Side-chain swaps in a minibinder for a Phytophthora hydrolase

The target is a putative alpha/beta hydrolase protein from Phytophthora.

Target sequence: MEVQDPSTFDELILFEPVYGEKDPVVTDKIATFLVATTLQREASWSSREEAVKYFETLKNFNSWDRESLASYLQGALVDDATGRTVLACHPHIEAALYRHEILRFTDQELKRPKCKVRFYGGERSNLFFTPHFEHAVRLNPDVYSMGEPMNNCTHLLVLEDLERAANNILNDLAKASPFHKDTTSRM

Starting binder: DETSIPIEDASKKNLIKLIPRAVEDAARKGLIPKYGSALVVVVRKDGRISAFFSLLSLPLSPLDN

Backbone model:
């Protein structure tokens, strides 16, 4: 079993990490609701074409970048032994994942990282609790920073605006360049 | 792995290819359209950039003593 070693990182760029919560009672109710709705999801179709049609008619996917949706379907759909198209990850397994505990860090724990950590949230996200990320930045500004919210995006921002996510990553990499620092230090 | 590229190859074109590969893998694992999953982009000391989805709830926390 291979585990990535955190000491192998220079920088982390996180899109919509779930950190902290506004109200634990509300968070538990949301998780319970998501479990219930996930268990009701259709998970088997007579053909791949029928499965694709099902997902393309869902309102949830209307705002997704088309390449993101295509990549999602390529990973999510497999054929079973009977020739039906099914979800690669059964909804019962997916629903069990919603019961995972939300990240919470003390002030001392927020001081531990030794690499830069960059946060991005969606403008319309209900899960990106900006004050918690602002607290991390204030506590350790040499490590944590925030990018501008991605306009018109929800929690699923990378799926909704692939191009802007890529641009944000590219811009962040340019700022970390050693040659960029050398040019600045000559002034 | 297929979800990393050399940092010197980082461009808008190549990042737009990298992220969809992470999306495909996450979809296979049921991590999207998962409420609570996040895209993690890692700039590695070995000169590569990786991208993948993770729940980020506890599994990589330094809190595991």

All structures and binding effects here are model predictions, and experiments might show something different.

1. L56D and P62V together are predicted to boost binding. The binder's loop residue Leu56 lies against target Pro17 and Leu103, while Asp56 only grazes Leu103. Position 62, in the second helix, trades target Arg112 for Phe9, a natural partner for valine. Binder Leu60 also gains target Phe105, and binder Leu63 finds Leu12 and Pro113. Better hydrophobic seating of this segment may explain the gain, though neither swap can be credited alone. Both carry forward in the new incumbent.

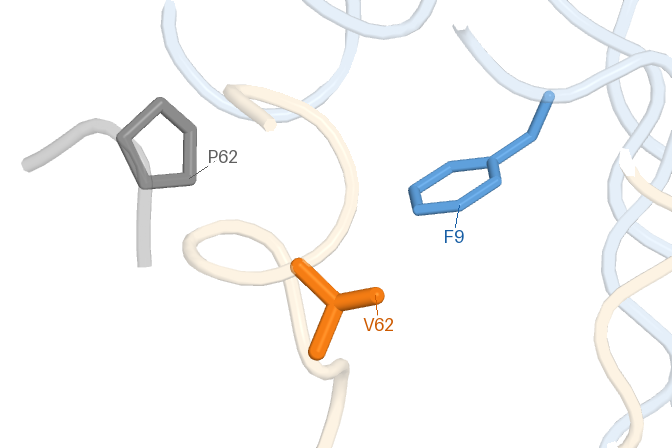
P62V near target Phe9, with the old binder overlaid on the new pose, the old side chain gray, the new one orange and target residues blue. Dashes in these pictures mark polar contacts in a single prediction; the description keeps to bonds found in a majority of the models.

2. With E8R and A10V, predicted binding is about the same. Both sit in an early binder loop, where neither Glu8 nor Arg8 makes steady contact with the target. Val10 rests on target Leu173, which alanine only brushes, but this small hydrophobic addition brings no net benefit. The incumbent stays.

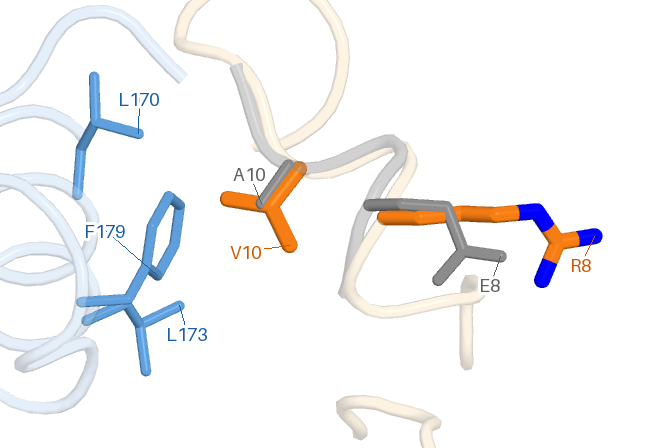
A10V and E8R, with target Leu170, Leu173 and Phe179.

3. The pairing of F53M and L58T underperforms in silico. Phe53, on the binder's third strand, leans on target Val158, and loop residue Leu58 meets target Tyr19 and Phe105. Their replacements hardly touch the target, and the salt bridge from binder Asp64 to target Arg112 disappears. Lost hydrophobic contact is a plausible cause, but the blame cannot be divided between the swaps. Both are dropped.

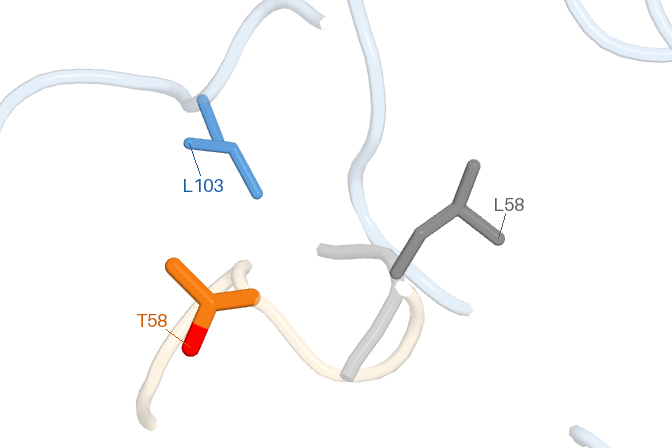
L58T near target Leu103, with the old binder overlaid on the new pose.

4. N65Q leaves predicted binding essentially unchanged. At the binder's C-terminus, Asn65 skims target Asp5, Thr8 and Phe9, and the longer glutamine finds no stable partner. There seems little to lose here, and the incumbent stands.

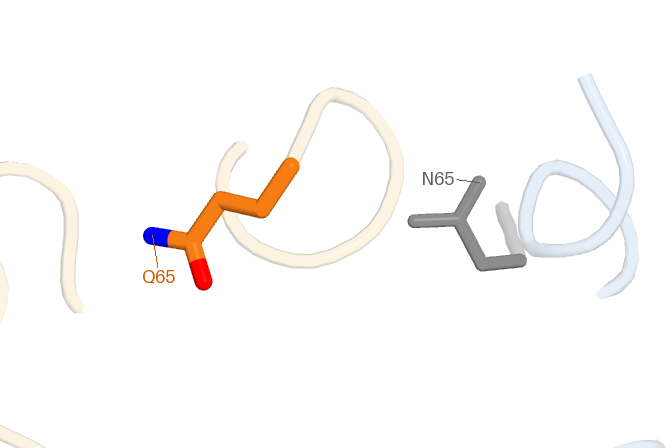
N65Q, with the old binder overlaid on the new pose and no target residue near enough to draw.

5. Combining V23S and V41I ties with the incumbent in silico. Val23, in the binder's first helix, nestles against target Ser71, Tyr72 and Leu159, whereas the small, polar serine keeps only a faint touch on Leu159. On the second strand, Ile41 repeats valine's backbone hydrogen bond to target Ile13 and its packing with Ile13 and Ile169. The contacts do not explain why the loss at 23 goes unpunished. Neither swap is kept.

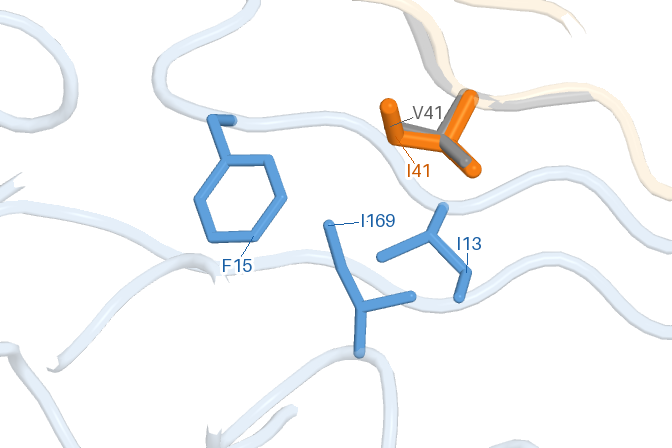
V41I among target Ile13, Phe15 and Ile169.

6. P20N is predicted to boost binding. Pro20, in the binder's first helix, sits against target Glu67 and Leu162. Asparagine instead contacts target Ser71 and forms a hydrogen bond with it, while binder Ile16 gains target Ala166. The polar partnership may help, as may removing a proline, which lacks the backbone NH that helices use for hydrogen bonding. Asn20 joins Asp56 and Val62 in the new incumbent.

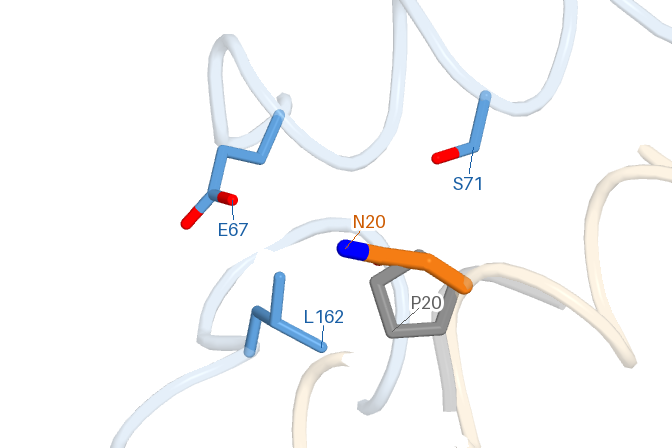
P20N with target Glu67, Ser71 and Leu162.

7. D64E makes no appreciable difference in silico. In the incumbent's second helix, Asp64 now only just reaches target Arg112, and the longer glutamate forms a salt bridge with it. Such charge pairs must compete with water, which may be why this one adds so little. Asp64 remains.

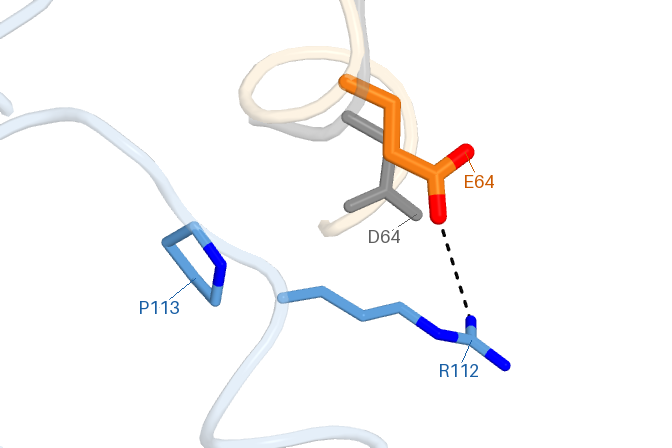
D64E beside target Arg112 and Pro113.

8. Predicted binding holds level with R28M and A38S. In the binder's first helix, methionine covers target Gly75 as arginine does, suggesting that the charge is dispensable. On the second strand, Ala38 fits against target Pro17, while the more polar serine only hovers near Phe15, Glu16 and Pro17. The pair is set aside.

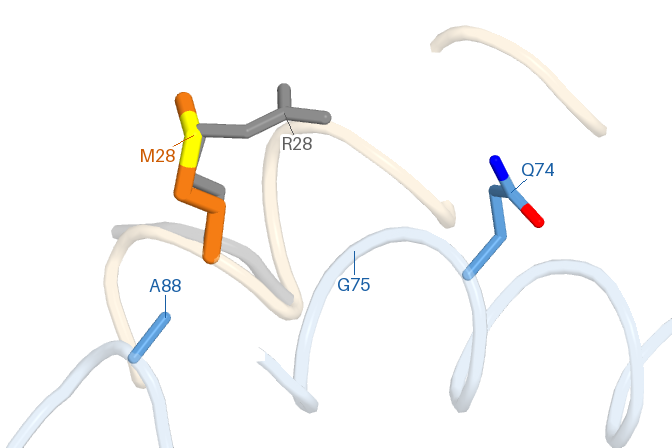
R28M near target Gln74, Gly75 and Ala88.

9. The candidate carrying P33I and V43I performs about as well as the incumbent in silico. Binder loop residue Pro33 lies among the target's aromatic Phe61, Trp64 and Tyr72. Isoleucine meets Glu94 and Tyr98 instead, and binder Ile32 picks up Trp64. On the second strand, Ile43 adds target Phe9 and Leu173 but loses valine's backbone hydrogen bond to Asp10. Gains and losses may cancel, and neither swap is adopted.

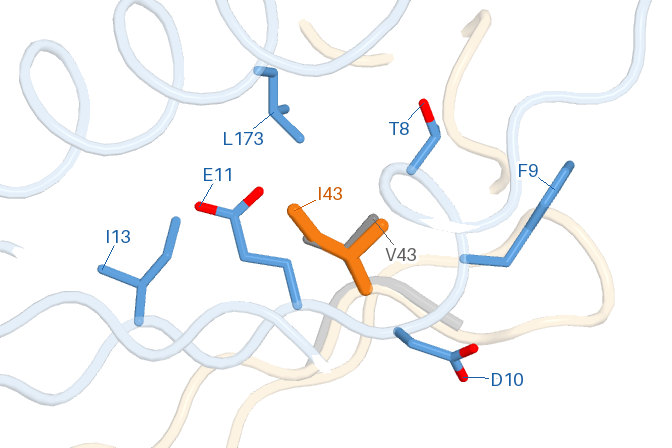
V43I with target Phe9, Asp10, Glu11, Ile13 and Leu173.

10. I16F has no clear effect on predicted binding. This position in the binder's first helix faces target Leu162 and Ala166, and the ring extends to Glu163 as well. Meanwhile, binder Ile19 loses target Ala165 and Ile169, so the bulk may simply redistribute packing along the helix. Ile16 stays.

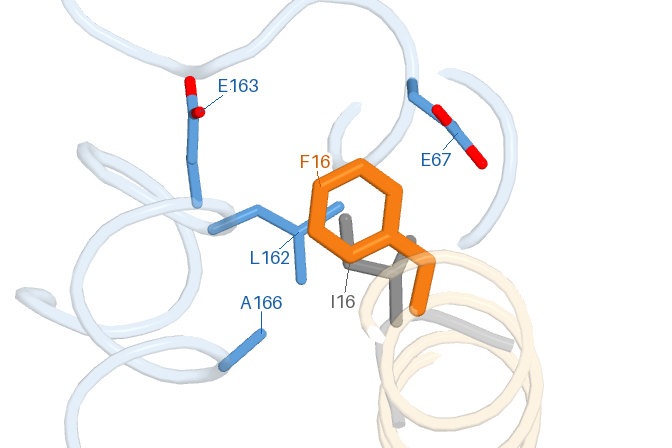
I16F facing target Leu162, Glu163 and Ala166.

11. Together, E24I and K34T are neutral in silico. In the binder's first helix, position 24 keeps target Gln74 and exchanges Gly75 for Ser71. In the following loop, lysine's long chain lies along target Leu97 and Tyr98, while the shorter threonine reaches only Tyr98. Neither original residue has a salt bridge to the target, which may make the charges easy to spare. The incumbent is unchanged.

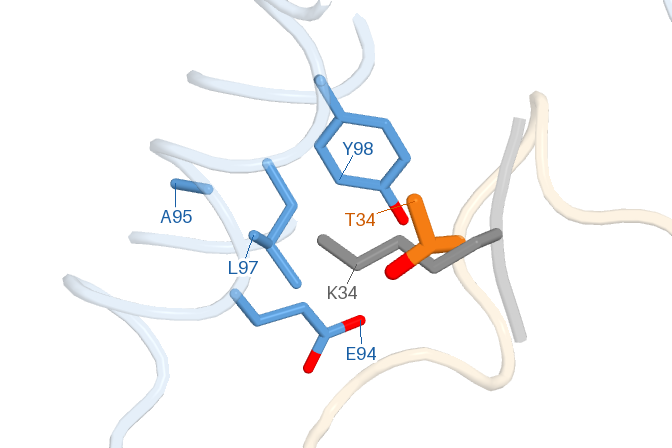
K34T near target Glu94, Leu97 and Tyr98.

12. For L58F, the prediction is about the same binding. Binder loop residue Leu58 has no steady target contact in the present incumbent. Phenylalanine enters a hydrophobic cluster of target Leu14, Tyr19, Phe105, Leu110, Phe119, Phe133 and Tyr144. The chemistry looks well matched, and the contacts do not explain the lack of a gain. The swap is not retained.

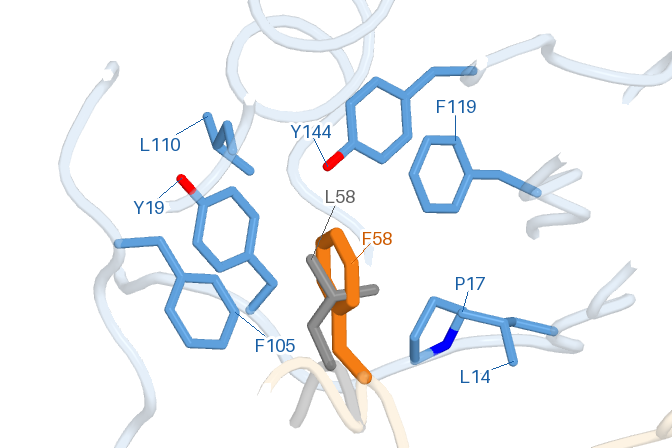
L58F amid target Leu14, Tyr19, Phe105, Leu110, Phe119 and Tyr144.

13. L55Q neither boosts nor diminishes predicted binding noticeably. Leu55, in a binder loop, rests against target Leu97 and His100. Glutamine replaces that packing with a hydrogen bond to the Leu97 backbone, apparently an even trade. Leucine is kept.

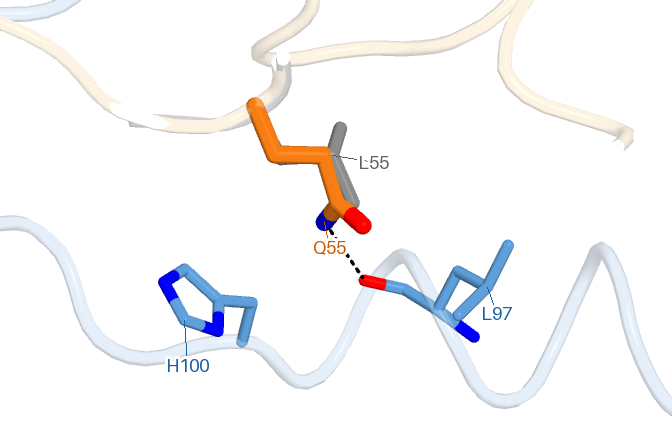
L55Q beside target Leu97 and His100.

14. Pairing E24I with V43I yields another draw in silico. On the binder's helix, Ile24 retains target Gln74 and Gly75 and adds Ser71, while binder Arg28 gains hydrogen bonds to the backbone of Gln74 and Gly75. On the strand, Ile43 preserves the backbone bonds to target Asp10 and Glu11 and reaches Ile13 and Leu173. The added contacts bring no evident advantage, so the incumbent holds.

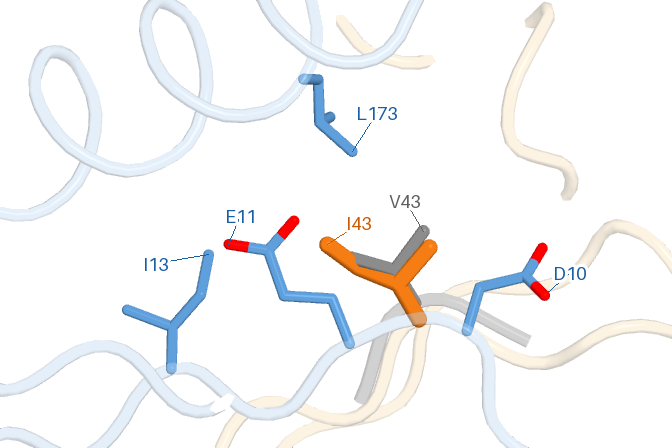
V43I with target Asp10, Glu11, Ile13 and Leu173.

15. K34T with V43I also matches the incumbent in silico. The binder's Thr34 again gives up target Leu97 while holding Tyr98, and Ile43 again adds target Ile13 and Leu173 with its backbone bonds intact. Since V43I is neutral alongside each of its partners, its extra carbon appears tolerated but unrewarded. Neither swap carries forward.

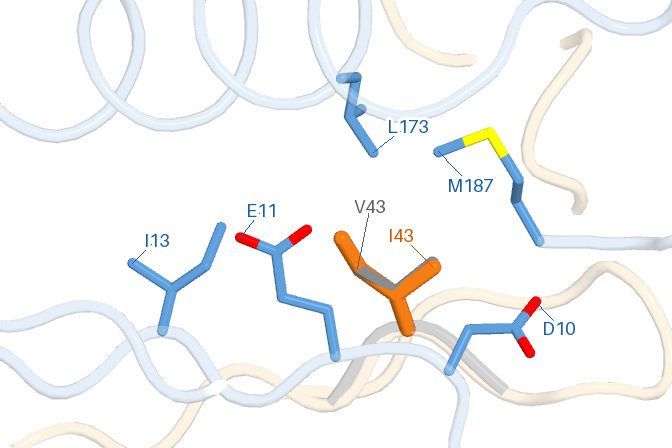
V43I near target Asp10, Glu11, Ile13, Leu173 and Met187.

16. I16M barely moves predicted binding. Like phenylalanine, methionine at this binder helix position keeps target Leu162 and Ala166 and adds Glu163. Binder Asn20 switches its hydrogen bond from target Ser71 to Ser68, hinting that the exact partner is not critical. Position 16 seems to accept varied hydrophobic shapes, and isoleucine remains.

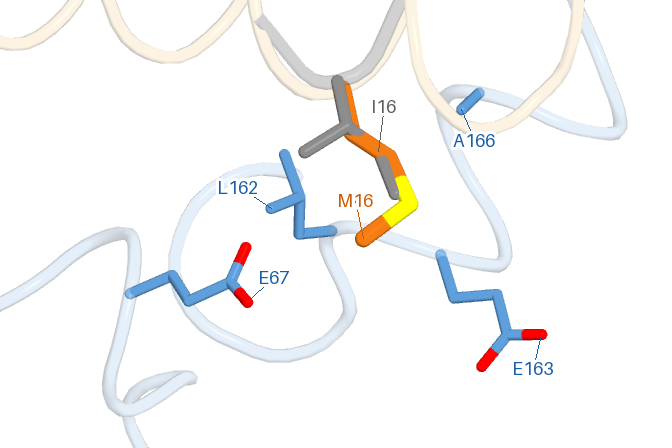
I16M facing target Leu162, Glu163 and Ala166.

17. With V42I, the candidate comes out roughly even in silico. Val42, on the binder's second strand, touches target Phe9, and isoleucine also reaches Leu12. Both are branched hydrophobic residues suited to strands, so valine may already supply what is needed. The incumbent stays.

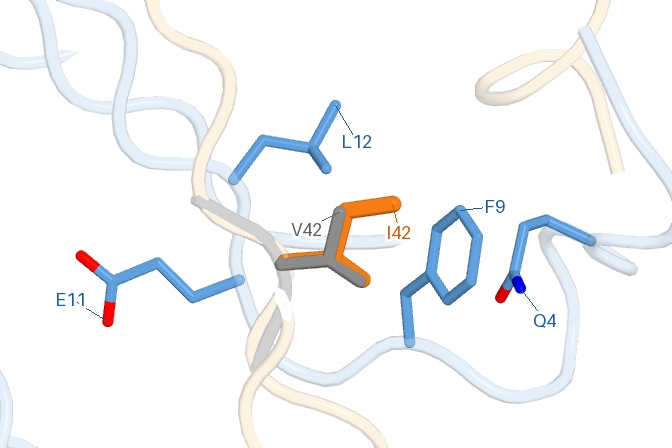
V42I near target Phe9, Glu11 and Leu12.

The best design overall is candidate 6, carrying L56D, P62V and P20N. It outperforms the starting binder in silico, and its interface is predicted with confidence.

Final binder: DETSIPIEDASKKNLIKLINRAVEDAARKGLIPKYGSALVVVVRKDGRISAFFSLDSLPLSVLDN

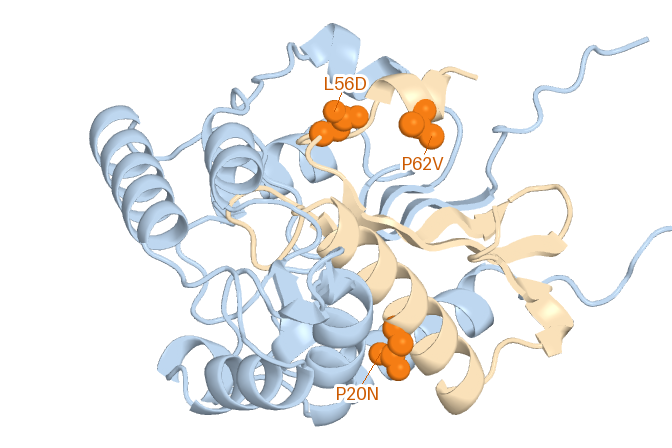
The final complex, with the target pale blue, the binder pale orange and side chains that differ from the start as orange spheres.

For this target, the predictions favor a binder that pairs with its strand and covers the neighboring hydrophobic surfaces. Binder Leu39, Val41 and Val43 form backbone hydrogen bonds with target Phe15, Ile13, Glu11 and Asp10. Valine and isoleucine both suit positions 41 to 43. Binder Lys45 extends the pairing to target Thr8 and makes a salt bridge with Asp10.

Along the binder's first helix, the modelled interface places hydrophobic residues at 15, 16 and 19 against the target helix spanning Leu162 to Leu170, with binder Lys12 paired to target Glu163. At 20, the predictions prefer asparagine, within reach of a target serine, to proline. In the following loop, binder Ile32, Pro33 and Tyr35 meet the target's aromatic residues, and the backbone of binder Gly36 and Ser37 bonds to target His155.

Toward the binder's C-terminus, the predictions favor Asp56 and Val62 as a pair, with binder Leu60 and Leu63 resting on target Phe105, Leu12 and Pro113. The combination to avoid is F53M with L58T, which sheds hydrophobic contact and is predicted to diminish binding. Extra contact alone is not enough, however: larger side chains at binder positions 16, 42 and 58, or a salt bridge from 64, leave predicted binding about where it was.